Interviewer: The target is an IS200/IS605 family transposase from an unclassified Prevotella.

Target sequence: MSKVFALYHIVFATSRRQPSLHGIDRQSFHRVIVNIAGEKNSKVFCINSVDDHLHLLVNLSATVSLSAFMNAIKAKSSSWVKHHSNSKTFTSWCSGYYACTVSPSMMKKSIAYIESQQEHHQRMNFDNEMRRIFEKLGLEYHPDELT

Starting minibinder: SEQKRALLEYFDEYLGEKEYDKADIFSDPEFSRKFLKGFVEFLDKFEEKGMTPDEVEEFGRRYAKEEGLDEEKFMRGFFALARDYIELLLQEEQ

Co-folded model of the target and the binder:
């Protein structure tokens, strides 16, 4: 029987990066995300969100594809934001997402980074944040890829 | 390894039959920030040379006291997340 290690750092944003999560009950929103992941037999190690995107560190179940996981996360959380949050401006998530595997040795750095997202957004916008992430991977970030 | 399995048994005994809702860790931003900082410190120590169940418990309780956190709320979340981490490591070893 194969054993699959699938720890992912995932980032996805609101449509057009509008700050449409502003003012929502962040505690309930995070709980919704964690519960959806649990329904997919996946273990969340860290979550943090700001007004226009969120970060998630999750050990994805070997029985669930990343695309199926992201479809469930986006669909169910979109429904929650529209119907059960105080957001007046949320319409949808951006269609794309960033996902990259994380080795166990990098897990603590990923958690520290994700935990500090509110502080990062006081000093850095989304495009600059994604550019730094891509630079660490040796990749080039083009801002129009996540709109 | 036998040491990691002993930790899992210890965590299971502490947590009992009731499944801990890990969403409680992430629901309050201030608690979550302090919790995850402590978890990262735990990972650092554990990766250096491992820890016995008593050492993990002592670490968690000392950290919760130093940060002014509800000790029992912290310890249940800490053991639940540490359990998932140890399970991840055992999954990788197999």
């Amino acid at each position: 029987m194969s054993k699959v290690f699938a720890l992912y750092h995932i980032v996805f944003a609101t449509s057009r990066r509008q700050p449409s999560l502003h003012g929502i009950d962040r505690q309930s929103f995070h709980r919704v995300i964690v519960n959806i992941a649990g329904e997919k037999n996946s273990k969340v190690f860290c979550i943090n969100s700001v007004d226009d995107h969120l970060h998630l560190l999750v050990n994805l179940s070997a029985t669930v594809s990343l695309s199926a996981f992201m479809n469930a996360i986006k669909a169910k959380s979109s429904s929650w934001v529209k119907h059960h949050s105080n957001s007046k401006t949320f319409t949808s998530w951006c269609s794309g997402y960033y996902a990259c595997t994380v080795s166990p040795s990098m897990m603590k750095k990923s958690i520290a980074y994700i935990e500090s997202q509110q502080e990062h957004h006081q000093r850095m916008n989304f495009d600059n944040e994604m550019r730094r992430i891509f630079e660490k991977l040796g990749l080039e970030y083009h801002p129009d890829e996540l709109t | 390894s036998e040491q990691k399995r002993a930790l899992l048994e210890y965590f299971d005994e502490y947590l009992g039959e009731k499944e801990y809702d890990k969403a409680d860790i992430f629901s309050d931003p201030e608690f979550s920030r302090k919790f995850l900082k402590g978890f990262v410190e735990f990972l650092d120590k554990f990766e250096e040379k491992g820890m016995t169940p008593d050492e993990v418990e002592e670490f968690g309780r000392r950290y919760a006291k130093e940060e002014g956190l509800d000790e029992e709320k912290f310890m249940r979340g800490f053991f639940a997340l540490a359990r998932d981490y140890i399970e991840l490591l055992l999954q990788e070893e197999q």

Designer: The structures and outcomes here are all computed, so better and worse refer to predictions, not measured affinities.

Interviewer: The first mutant changes the binder's F to L at position 26 and D to P at position 44. What happens?

Designer: It scores below the starting design, which remains the baseline. F26 lies against target V34, V44, F45, C46 and I47; the smaller leucine reaches only V44 and F45. Proline gives up a salt bridge to target K108 and may strain its helix. Either swap could be responsible.

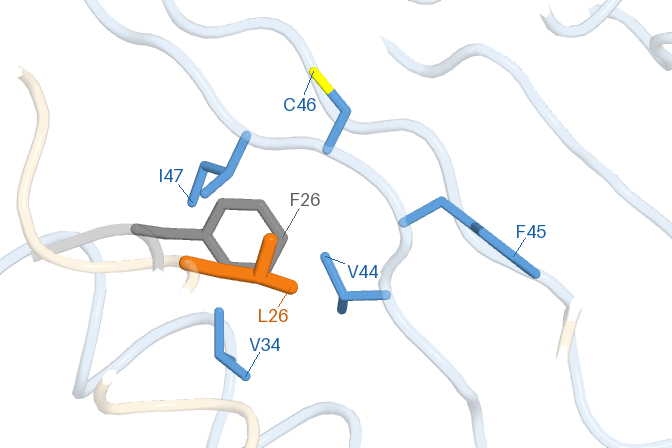
F to L at position 26 near target V34, F45 and I47, with the old side chain gray, the new one orange and target residues blue. The close-ups each come from a single predicted structure, whose polar contacts are dashed; the text goes by what most predictions agree on, which may be fewer bonds.

Interviewer: What about R to F at position 33 with L to V at position 36?

Designer: That is a large predicted loss. In the baseline, both residues sit in helix 3 against target E115, and L36 also meets target I111. Valine is shorter and less suited to helices, but the mutant cannot be placed reliably, so the cause is uncertain.

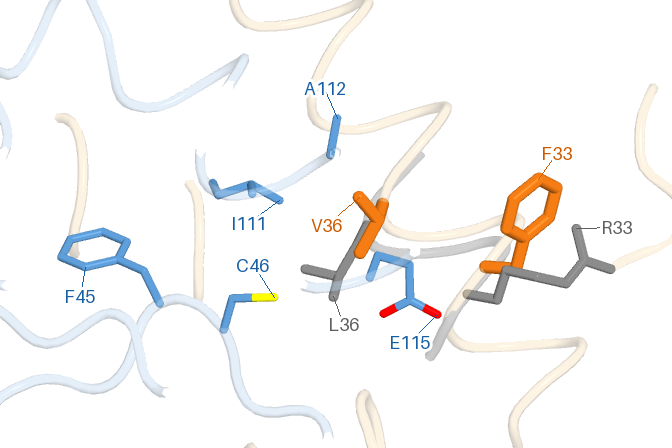
R to F at position 33 and L to V at position 36, near target I111 and E115.

Interviewer: And S to N at position 27, with E to I at position 47?

Designer: Computed binding goes down. S27 originally touches target Q27, and E47 pairs with target K108, a charge interaction isoleucine cannot make. The mutant's position is too uncertain to read new contacts.

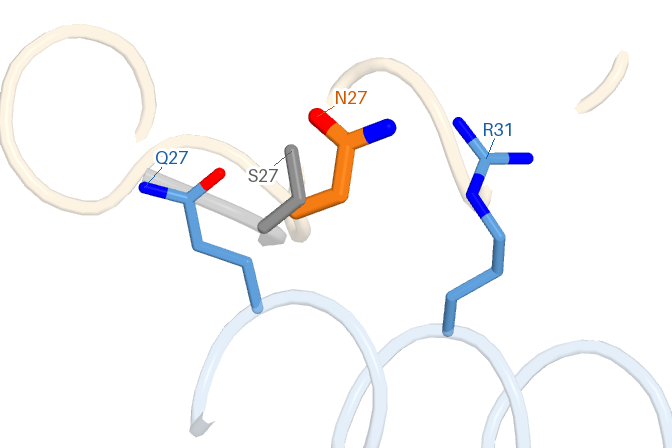
S to N at position 27, beside target Q27 and R31.

Interviewer: Suppose we take F to Y at position 26 and L to F at position 81.

Designer: This mutant scores above the baseline and replaces it. Y26 keeps target V34 and I47 but moves from the V44 to C46 stretch toward H30 and R31. F81, like the leucine before it, meets target F45, which binder F39 now reaches too. Aromatic rings may cover that residue better, though neither swap is isolated.

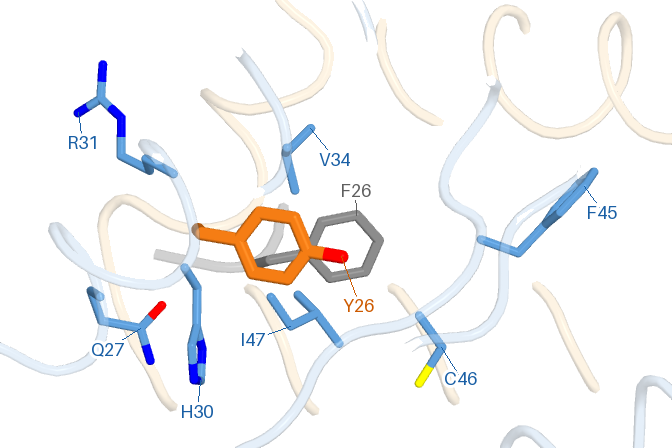
F to Y at position 26, among target H30, R31, V34 and I47.

Interviewer: Near the binder's tail, how do E to H at position 92 and Q to E at position 94 fare?

Designer: The prediction is essentially unchanged, so neither is kept. H92 adds target F5 to the existing P104 contact, and E94 turns a contact with target K3 into a salt bridge. Perhaps the tail is too exposed for these additions to matter.

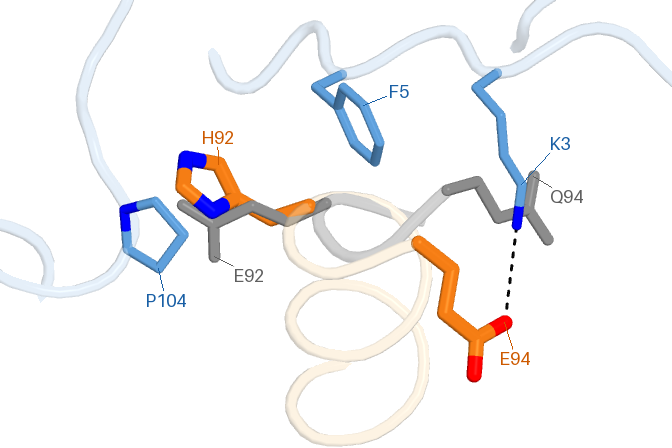
E to H at position 92 and Q to E at position 94, near target K3, F5 and P104.

Interviewer: What comes of L to R at position 36, D to E at position 84 and Q to E at position 94?

Designer: A predicted loss. R36 adds a salt bridge with target E115 and E84 a hydrogen bond to target N59, but residue 94 lets go of target K3. Binder K22 also loses its bond to the target V44 backbone, and binder L43 leaves target M107. The new polar contacts apparently don't compensate.

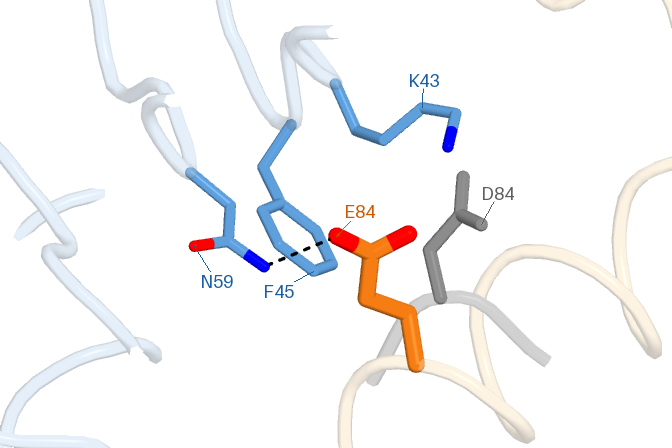
D to E at position 84, beside target K43, F45 and N59.

Interviewer: How about D to E at position 44 with E to L at position 92?

Designer: It scores level with the baseline, which stays. E44 rests against target K108 without the aspartate's salt bridge, while L92 touches target F5 as well as P104. Both may be tolerated, or their effects may cancel.

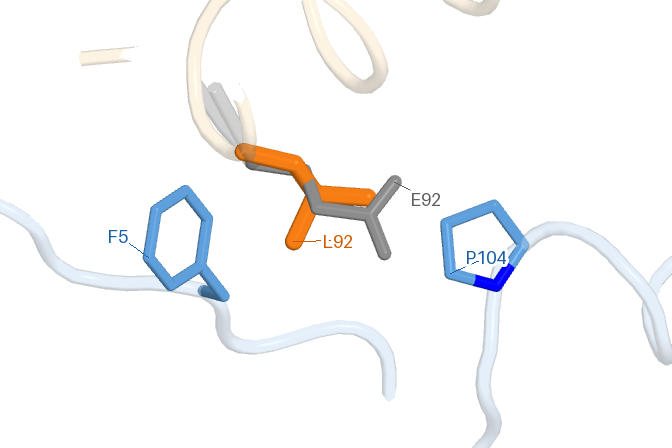
E to L at position 92, near target F5 and P104.

Interviewer: In helix 5, what do D to S at position 84 and Y to F at position 85 do?

Designer: That mutant is predicted to bind worse. Serine retains target F45 but loses K43, whose positive charge suits an aspartate. F85 still meets target M107, without tyrosine's hydroxyl. Elsewhere, binder K22 parts from target V44 and binder Y26 from target H30, so the loss may not be local.

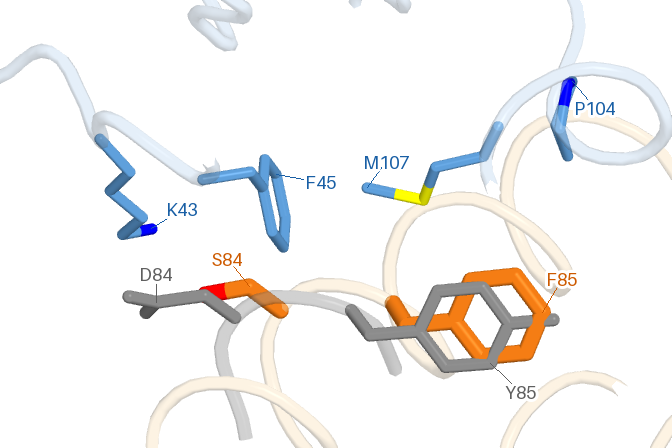
D to S at position 84 and Y to F at position 85, near target K43, F45 and M107.

Interviewer: Take D to N at position 28 with L to Q at position 88.

Designer: Computed binding goes down sharply. D28 only grazes target Q27, whereas L88 sits against the nonpolar target F5 and P104. A polar glutamine there is my suspect, but no dependable model of the complex emerges to confirm it.

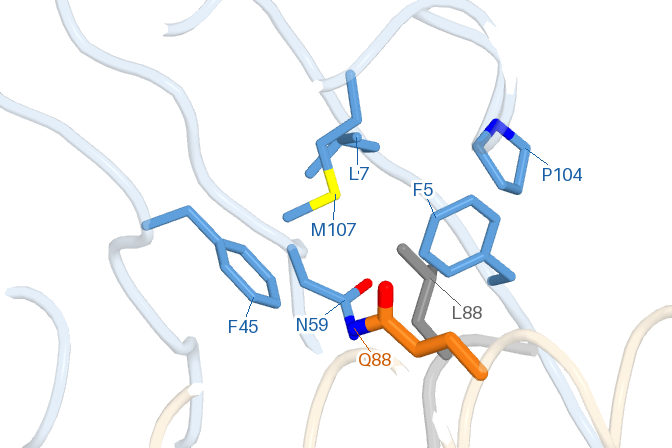
L to Q at position 88, among target F5, L7, F45 and P104.

Interviewer: What of P to S at position 29, S to R at position 32 and D to E at position 44?

Designer: They give a predicted gain and form the new baseline. S32 has no lasting partner, but arginine reaches across to hydrogen-bond with target H30 and the I47 backbone and to form a salt bridge with target E115. Residues 29 and 44 stay beside target Q27 and K108 respectively, the latter without its salt bridge. Arginine is the likeliest contributor, though it is never tried alone.

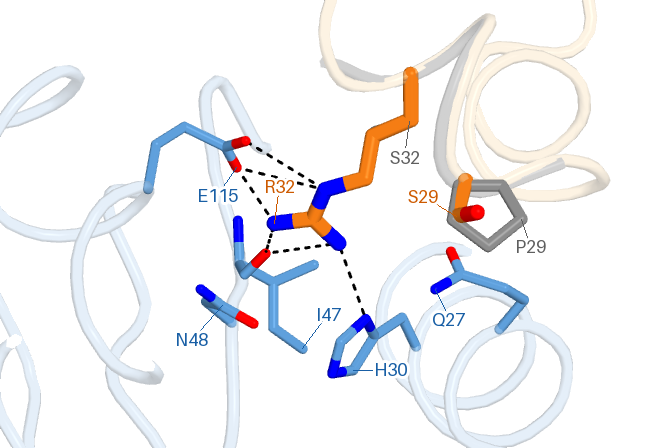
P to S at position 29 and S to R at position 32, near target Q27, H30, I47 and E115.

Interviewer: From there, K to Y at position 22 and E to Q at position 47?

Designer: Computed binding holds steady, and the pair is set aside. Tyrosine trades a bond to the target V44 backbone for contact with target K43. Q47 loses the salt bridge to target K108 and just brushes P104 and S105. New contacts elsewhere, such as binder Y85 with target P104, may offset that.

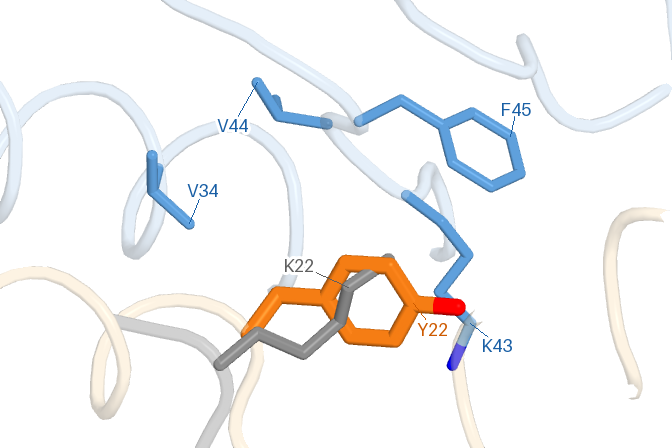
K to Y at position 22, near target V34, K43 and V44.

Interviewer: And K to V at position 22, Q to K at position 91 and E to K at position 92?

Designer: This one scores below the baseline. V22 likewise leaves target V44 for K43, K91 loses glutamine's hydrogen bond to target N59, and K92 drifts off target P104. Added positive charge near target K3 could also be unfavorable.

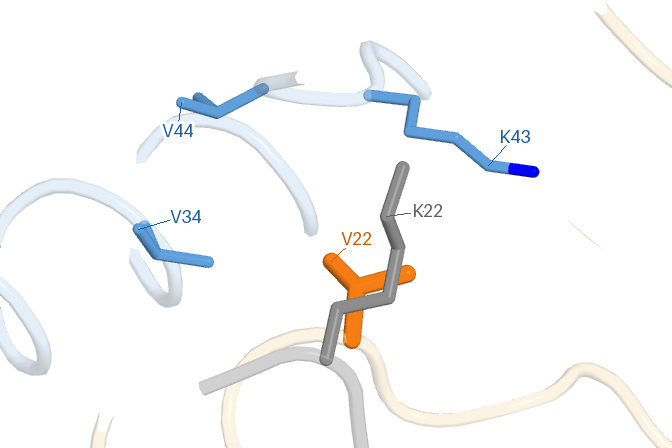
K to V at position 22, beside target K43 and V44.

Interviewer: What happens with F to L at position 39 and E to F at position 92?

Designer: It is predicted to bind far worse. Baseline F39 spans target F45 and I111, while E92 touches target P104. The mutant has no trustworthy placement, but since position 92 accepts histidine and leucine in earlier pairs, I suspect the smaller residue at 39.

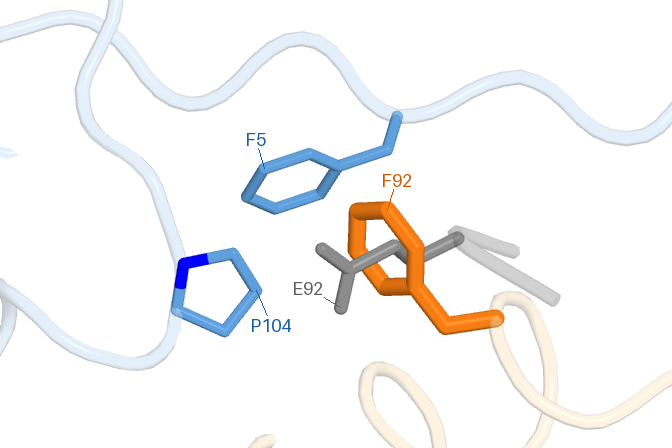
E to F at position 92, near target F5 and P104.

Interviewer: And F to L at position 39 with Y to Q at position 85?

Designer: Another large predicted loss. L39 no longer reaches target F45 and hardly meets I111. Q85 keeps target M107 and bonds to the P104 backbone, but binder R32 loses its bond to target I47. Both mutants with L39 fall heavily, suggesting that the ring matters, although each carries a second swap.

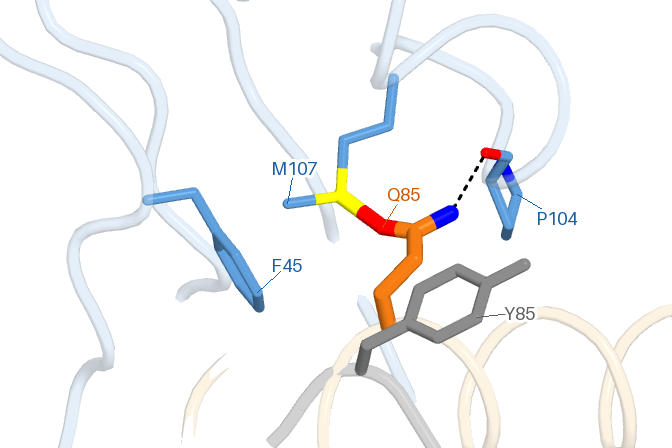
Y to Q at position 85, near target F45, P104 and M107.

Interviewer: Consider D to E at position 21, E to R at position 92 and Q to E at position 94.

Designer: Computed binding goes down. Residue 21 loses a faint contact with target N35, R92 stays against target P104, and residue 94 still skims target K3. Such small differences don't explain the drop.

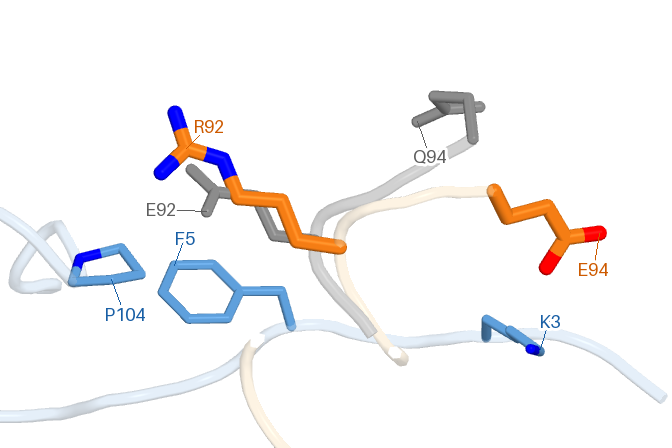
E to R at position 92 and Q to E at position 94, near target K3, F5 and P104.

Interviewer: How does D to N at position 21 fare with E to Q at position 47?

Designer: It is predicted to bind better and becomes the baseline. N21 turns that faint contact with target N35 into a hydrogen bond. Q47 replaces the salt bridge to target K108 with a hydrogen bond and leans against target S105. Amides both donate and accept hydrogen bonds, which may suit these polar sites. Q47 brings no gain alongside Y22, so N21 or the combination may be what counts.

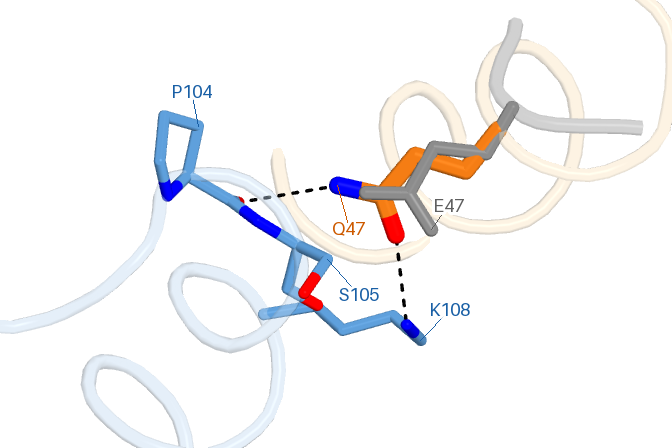
E to Q at position 47, beside target P104, S105 and K108.

Interviewer: What about K to M at position 22, Y to H at position 26 and D to E at position 84?

Designer: The mutant scores far below the baseline. M22 keeps target K43, and E84 adds a bond to target N59. Histidine retains target R31 and V34 but loses H30 and I47, including tyrosine's bond to the I47 backbone. The shorter ring is a plausible cause, though E84 also appears in an earlier predicted loss.

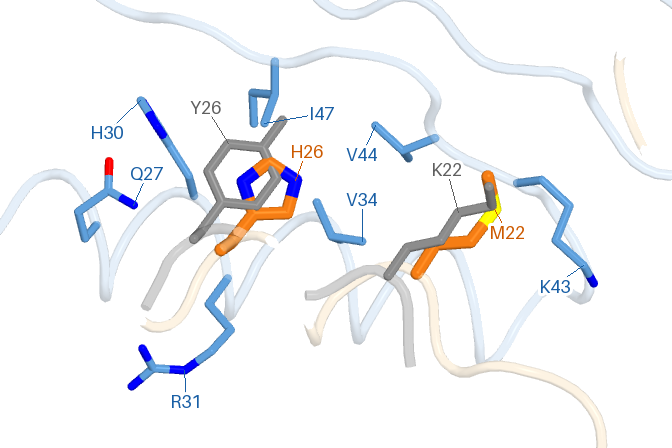
K to M at position 22 and Y to H at position 26, near target H30, R31, V34, K43 and I47.

Interviewer: Which design comes out best?

Designer: The one carrying N21, Y26, S29, R32, E44, Q47 and F81. It scores far above the start, with a confidently modelled interface.

Final sequence: SEQKRALLEYFDEYLGEKEYNKADIYSDSEFRRKFLKGFVEFLEKFQEKGMTPDEVEEFGRRYAKEEGLDEEKFMRGFFAFARDYIELLLQEEQ

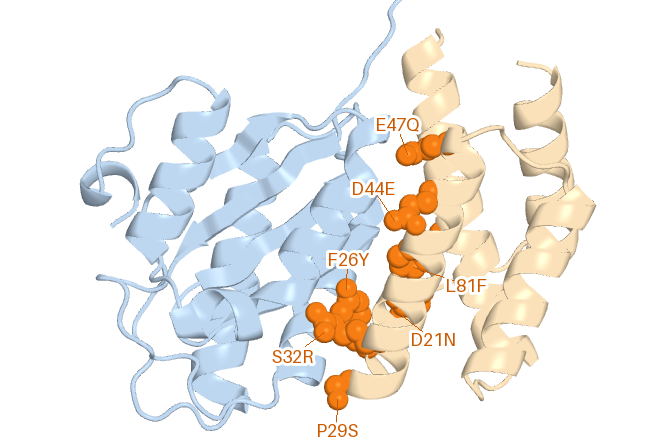
The whole final complex, with the target pale blue, the binder pale orange and side chains that differ from the start as orange spheres.

Interviewer: So what does this target want from a binder?

Designer: The predictions favor a nonpolar center with well-placed hydrogen bonds around it, though every swap comes in combination. They favor large aromatics in the binder: Y26 against target H30, R31, V34 and I47, and F39 and F81 around target F45. Binder L88 covers target F5, L7 and P104, while binder L43 and Y85 meet target M107.

Around those, they favor a long arginine at 32 reaching target E115 and the I47 backbone, amides at 21 and 47 facing target N35 and K108, and aspartate at 84 beside target K43. They argue against shrinking 26 or 39, making 88 polar, or putting positive charge at 92. Extra contacts at the binder's tail bring no predicted gain, and a new salt bridge is no guarantee of one.